# Tuning a nanobody against a fungal PPPDE domain protein

The target was a PPPDE domain-containing protein from the fungal family Herpotrichiellaceae.

Target sequence, possibly a single domain: MATYNVYIAEYISMPIFHNLLYIEFEPGKGRMYHVTGGHNVGWQYETREKDKIDDSIQFYGKHPKGTIAGADLQKVDQICRTVPMPRNQVLYGVPRNKDCRHWVLDALAKMEQQGVFKPSK

Starting nanobody: QVQLQESGGGLVQPGGSLRLSCAASGFTSDNYIEYWVRQAPEKGLEWVSVIDPSGSSAYYADSVKGRFTVSRDNAKNTLYLQMNSLKPEDAAQYYCAKGSNRYYFVDIDVRGQGTQVTVSS

The two are predicted to dock like this:
Amino acid sequence: MATYNVYIAEYISMPIFHNLLYIEFEPGKGRMYHVTGGHNVGWQYETREKDKIDDSIQFYGKHPKGTIAGADLQKVDQICRTVPMPRNQVLYGVPRNKDCRHWVLDALAKMEQQGVFKPSK
Amino acid sequence: QVQLQESGGGLVQPGGSLRLSCAASGFTSDNYIEYWVRQAPEKGLEWVSVIDPSGSSAYYADSVKGRFTVSRDNAKNTLYLQMNSLKPEDAAQYYCAKGSNRYYFVDIDVRGQGTQVTVSS
Repeated sequence: MATYNVYIAEYISMPIFHNLLYIEFEPGKGRMYHVTGGHNVGWQYETREKDKIDDSIQFYGKHPKGTIAGADLQKVDQICRTVPMPRNQVLYGVPRNKDCRHWVLDALAKMEQQGVFKPSK
Repeated sequence: QVQLQESGGGLVQPGGSLRLSCAASGFTSDNYIEYWVRQAPEKGLEWVSVIDPSGSSAYYADSVKGRFTVSRDNAKNTLYLQMNSLKPEDAAQYYCAKGSNRYYFVDIDVRGQGTQVTVSS
């Protein structure tokens, strides 16, 4: 049965590069899971099919994180929808703003906790 | 609908300067960031710089930091790249591009035809 590689992908953006969870089914083809927006406009979770990711000039690169079994693929979207949106925090008067990067790490952690994501070593 | 046209390339000696321009026509939106990439012969696309829609914040690849400055003139709908202290390694076809920003992700890349920069003694 198929096993798919799981990546954090980065796209050229600002003030930081945009981070998303990318599961690759074939070279350059897969599915993206991410949050967009921000604290002042609201965060939105979305998924997107991607073909030929390397052809996008805004695509910066992808970082391997581990694998998922094909039988568990439909669980990814379900789990991602349970991951809280990034929150602004103020701790002793110091802002600690979270964004898409933190959401992707939280999504990977939750998928690992539920036995869906197998981190590479 | 959006059209981008680069200009300002040419032949320059090492240590010289050039200023590239990127004129945009058609529909414009604050939903896109603007950036420069370049391509040398027998190499892939390399990201150079990115600027926010207001023109107030910019980021650069390590290879060009301190030598290149990206800027915008919103009244003219024109993006600029000031290139100083040019090196032979900077010789490339330079492209300006528009892509999604962190607030609104769309899978769209718009770029111009490019302008050639040649650095030779």

The site included a largely hydrophobic target loop from I12 to F17, another loop carrying S56, I57 and Q58, and strands bearing Y11, H18, H34 and R48. Numbering runs sequentially along each chain, not by an antibody scheme, and "position" always refers to the binder. All structures and binding verdicts here were computed, not measured.

## Step 1: Positions 33, 58 and 109

The changes were I to T at position 33, A to L at 58 and D to E at 109. The isoleucine had rested on target I12, S13 and M14, the alanine had grazed M14, and the aspartate had hydrogen-bonded to S56 and the I57 backbone.

The predicted verdict was strongly destabilizing for binding. No reliable pose emerged, so lost hydrophobic packing and an overlong acidic side chain were only possible explanations.

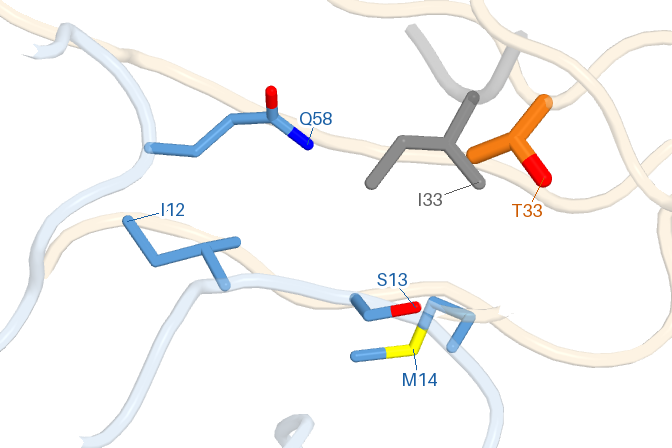
I to T at position 33, with the old side chain gray, the new one orange, and target I12, S13, M14 and Q58 blue. Only one of the repeated predictions is pictured each time, with dashes for its possible hydrogen bonds; the discussion ignores those that don't recur across predictions.

## Step 2: Positions 35, 50 and 59

Next came Y to S at position 35, V to W at 50 and Y to W at 59. Together, the original residues had covered target I12, M14, P15, I57 and Q58.

Predicted affinity was severely compromised, and the binder could not be placed with confidence. Serine may have left a gap, or the tryptophans may have crowded the hydrophobic loop.

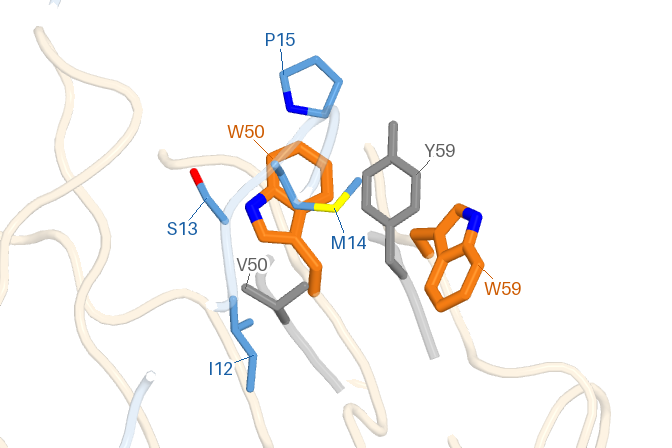
Y to W at position 59 and V to W at 50, beside target I12 through P15.

## Step 3: Positions 102 and 103

In CDR3, R to I at position 102 accompanied Y to A at 103. The arginine had touched target P15 and hydrogen-bonded to the M14 and G37 backbones, while the tyrosine had brushed T36, G37 and V41.

Modelled affinity seemed about the same, and the start remained the running best. Isoleucine lay against target H18, and alanine took over the backbone bond to G37, suggesting that CDR3 could adjust to compensate.

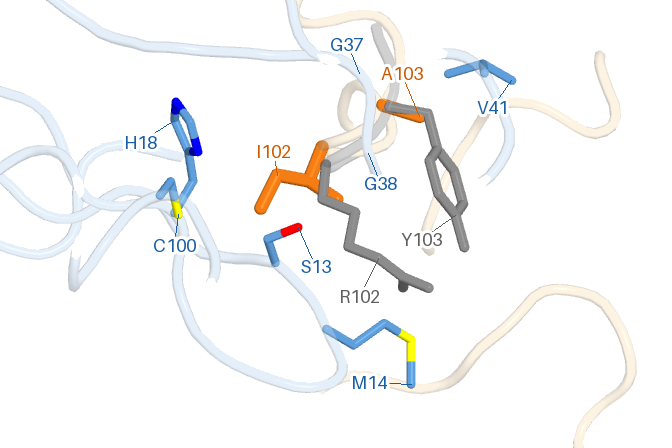
R to I at position 102 and Y to A at 103, near target M14, H18 and G37.

## Step 4: Positions 33 and 105

This step paired I to H at position 33 with F to K at 105. The isoleucine had covered target I12 through M14. The phenylalanine had sat against Y11, H18, H34 and R48, its backbone hydrogen-bonding to R48.

The prediction rated the pair highly detrimental. In a shifted pose, histidine kept only target M14 and lysine formed a salt bridge with E46. New hydrogen bonds elsewhere, to target I12 and H18, apparently could not compensate.

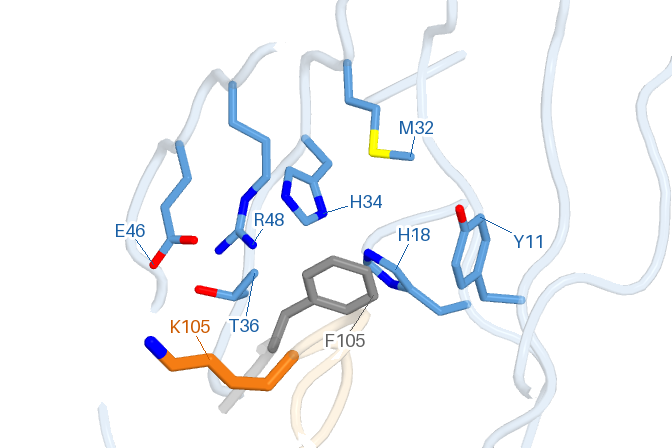
F to K at position 105, among target Y11, H18, H34, E46 and R48.

## Step 5: Positions 57, 102 and 107

The changes were S to D at position 57, R to K at 102 and D to S at 107. The serine had skimmed target M14, the arginine had bonded to M14 and G37, and the aspartate had formed a salt bridge with K50.

The computed verdict was destabilizing for binding. Position 57 stayed peripheral, lysine only grazed target G37 and V41, and the new serine hydrogen-bonded to Q58. Since step 3 had tolerated losing the arginine, the broken salt bridge or the new charge at 57 seemed likelier causes.

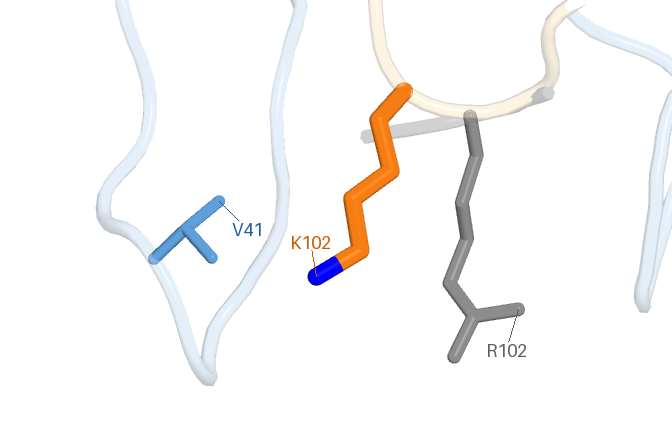
R to K at position 102 near target V41, with the old binder laid onto the new pose.

## Step 6: Positions 33, 99 and 105

This variant carried I to R at position 33, G to R at 99 and F to R at 105. The isoleucine had contacted the target's hydrophobic loop and the phenylalanine its strands, while the glycine had just reached Q58.

Expected affinity was badly compromised, with no dependable pose. Three long, positive side chains were plausibly hard to accommodate.

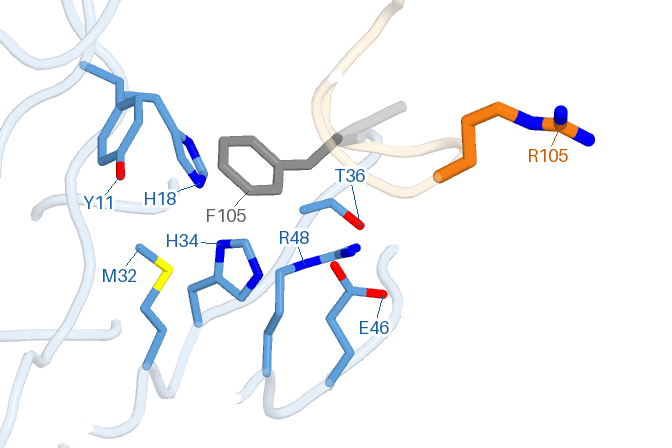
F to R at position 105 near target Y11, H18, H34 and R48, with the variant laid onto the earlier pose.

## Step 7: Positions 50 and 109

Here V to L at position 50 joined D to H at 109. The valine had nestled against target I12 and M14, and the aspartate had bonded to S56 and I57.

Predicted affinity appeared far lower than that of the running best, and the pose was uncertain. As in steps 1 and 2, larger residues at these positions may have disturbed a close fit.

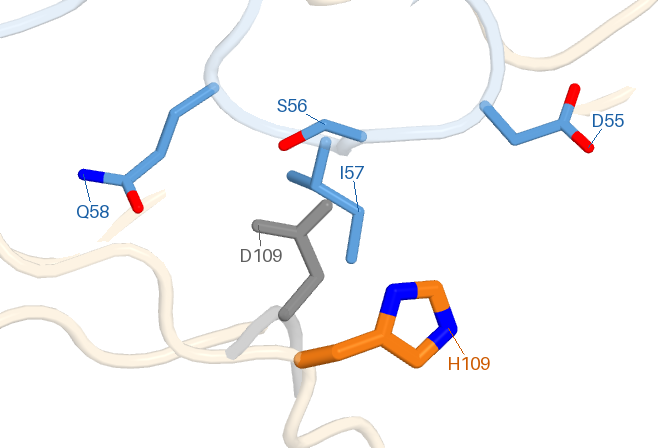
D to H at position 109, beside target D55 through Q58.

## Step 8: Positions 57 and 100

The changes were S to G at position 57 and S to T at 100. The first serine had grazed target M14, and the second had bonded to Q58 through its backbone.

The prediction judged them inconsequential, and neither was kept. Glycine still brushed target M14, while threonine made no lasting contact, suggesting that this bond to Q58 contributed little.

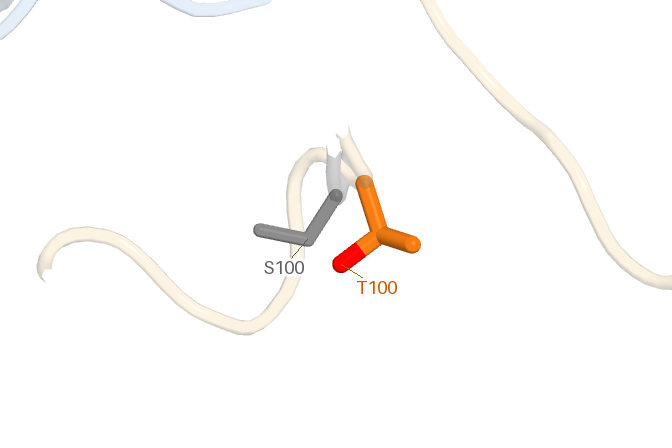
S to T at position 100, with the old binder laid onto the new pose and no target residue close enough to draw.

## Step 9: Positions 57, 100 and 103

S to G at position 57 returned, with S to Y at 100 and Y to F at 103. Apart from position 100's bond to target Q58, the old residues had made only glancing contacts.

The modelled verdict was destabilizing for binding. The new tyrosine skimmed target Q58, phenylalanine settled on G37, and binder D107 gained contact with target Y11. These contacts did not clearly explain the decline.

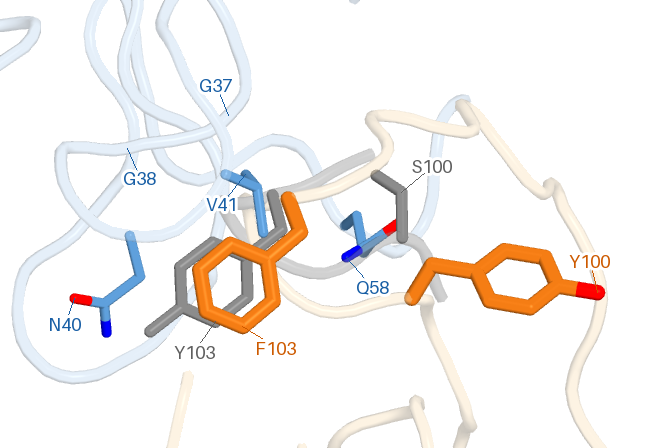
Y to F at position 103 and S to Y at 100, near target G37, V41 and Q58.

## Step 10: Positions 35, 103 and 109

This step combined Y to Q at position 35, Y to H at 103 and D to Y at 109. Position 35 had spanned target I12, I57 and Q58, position 103 had lain near G37, and position 109 had bonded to S56 and I57.

Computed affinity was compromised. Glutamine retained only target I12, histidine had no steady partner, and the new tyrosine touched I57 without either hydrogen bond. Binder L45 also lost target I57, so a looser hold on that loop probably outweighed new CDR3 contacts.

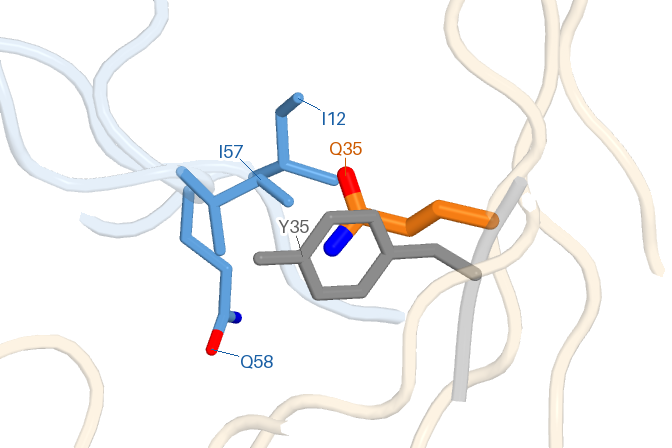
Y to Q at position 35, facing target I12, I57 and Q58.

## Step 11: Positions 35 and 105

Y to L at position 35 came with F to G at 105. The tyrosine had bridged the two target loops, and the phenylalanine had leaned on the strands.

Predicted affinity seemed higher, and this variant became the running best. Leucine kept target I12 and Q58 but lost I57, while glycine merely brushed the strands. Reduced contact did not explain a gain, though glycine's flexibility may have relaxed CDR3.

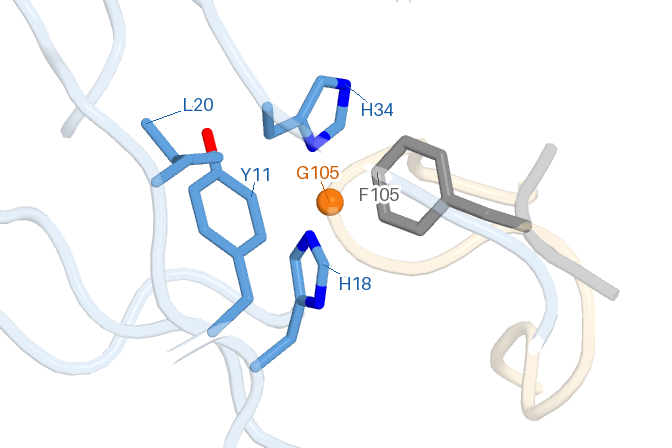
F to G at position 105 near target Y11, H18, L20 and H34, with the old binder laid onto the new pose.

## Step 12: Positions 52 and 105

The new running best received D to M at position 52 and G to F at 105. The aspartate had rested on target M14, and the glycine had lightly touched the strands.

The pair was predicted to be detrimental and was dropped. Methionine still met target M14, and phenylalanine recovered its former contacts. This fitted a preference for glycine at 105, although the methionine could also have been responsible.

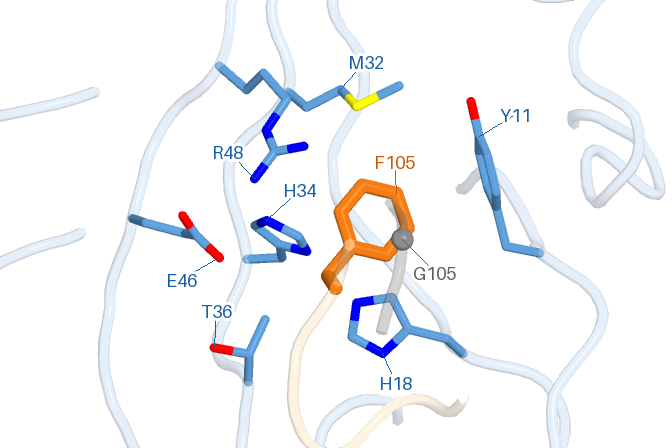
G to F at position 105 near target Y11, H18, H34 and R48, with the old binder laid onto the new pose.

## Step 13: Positions 100 and 107

The changes were S to I at position 100 and D to K at 107. The serine's backbone had bonded to target Q58, while the aspartate had paired with K50 and hydrogen-bonded to S56.

The predicted verdict was destabilizing for binding. Those bonds vanished, the pose moved, and some packing on target F17 and I57 gave way to other contacts. Repulsion between the new lysine and target K50 may have contributed.

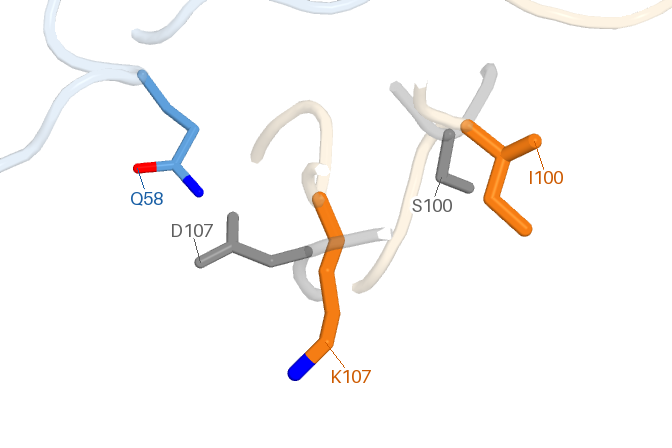
D to K at position 107 and S to I at 100 near target Q58, with the old binder laid onto the new pose.

## Step 14: Positions 35 and 108

L to Y at position 35 was paired with I to D at 108. The leucine had contacted target I12 and Q58, and the isoleucine had grazed I57 and Q58.

Predicted affinity was greatly improved, making this the running best. Tyrosine regained target I57, while aspartate had no stable partner. The pose shifted, bringing binder Y95 onto target I57 and binder Y104 onto target I16, with a backbone bond to G37. Hydrogen bonds to target P15 and Q58 and the K50 salt bridge were lost. Fuller enclosure of I57 or a rearranged CDR3 could explain the gain.

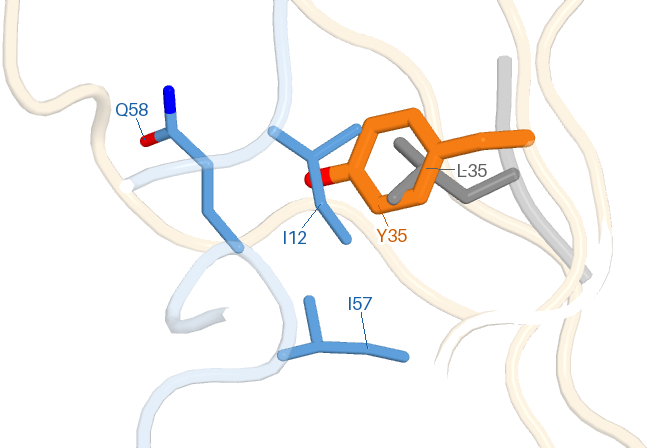
L to Y at position 35, facing target I12, I57 and Q58.

## Step 15: Positions 34, 102 and 103

This variant carried E to M at position 34, R to K at 102 and Y to G at 103. The glutamate had lacked steady target contact, the arginine had skimmed target G37, and the tyrosine had pressed against it.

The prediction rated the set beneficial, and it was kept. Methionine made no lasting contact, lysine and glycine only brushed the target, and binder Y104 lost its packing against target G37. The contacts offered no explanation, so the benefit may have arisen within the nanobody.

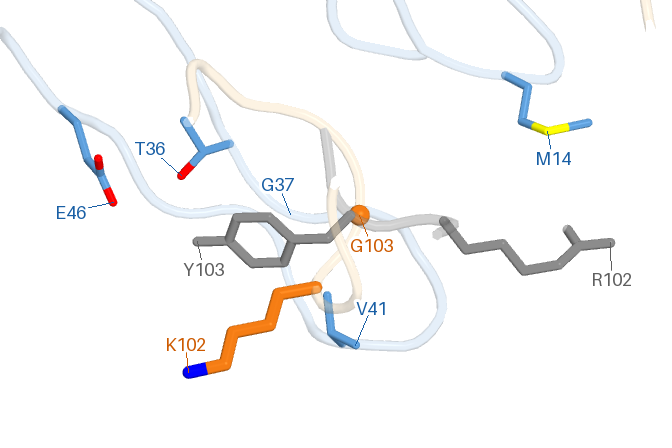
Y to G at position 103 and R to K at 102, near target M14, G37 and V41.

## What this target wants from a binder

The step 15 design was the best overall, with a confidently modelled interface and predicted binding far better than the start's. It carried E to M at position 34, R to K at 102, Y to G at 103, F to G at 105 and I to D at 108.

Final nanobody: QVQLQESGGGLVQPGGSLRLSCAASGFTSDNYIMYWVRQAPEKGLEWVSVIDPSGSSAYYADSVKGRFTVSRDNAKNTLYLQMNSLKPEDAAQYYCAKGSNKGYGVDDDVRGQGTQVTVSS

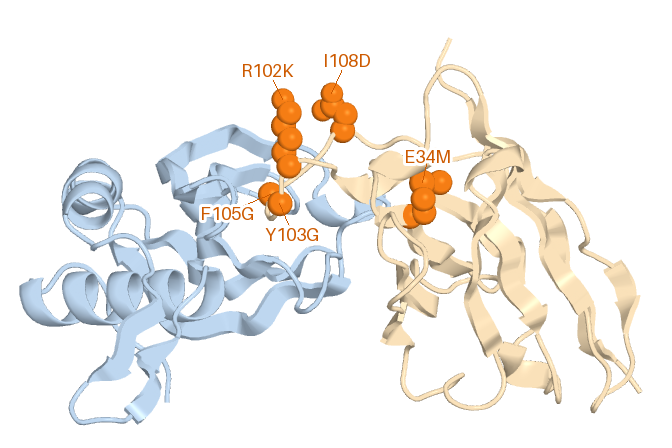
The final complex, with the target pale blue, the binder pale orange and side chains that differ from the start as orange spheres.

The predictions favored close, mostly hydrophobic cover for two target loops. Binder I33, W47, V50, D52 and Y59 lay over the loop containing target I12 and M14. Binder V37, L45, Y95, A97 and R111 surrounded target I57. Tyrosine at position 35 bridged both loops, though leucine was tolerated, and a short aspartate at 109 supplied hydrogen bonds to target S56 and I57.

In CDR3, they favored an aromatic residue flanked by glycines. Binder Y104 reached target S13, M14, I16, H18, W43 and C100, while binder V106 covered target Y11, H34 and R48. Backbone hydrogen bonds tied this stretch to target G37, R48 and Q58.

They disfavored variants with polar or charged residues at position 33, smaller polar ones at 35, larger ones at 50 or 109, or positive charges at 105 or 107. Every step combined changes, so these preferences remain inferences about groups of residues.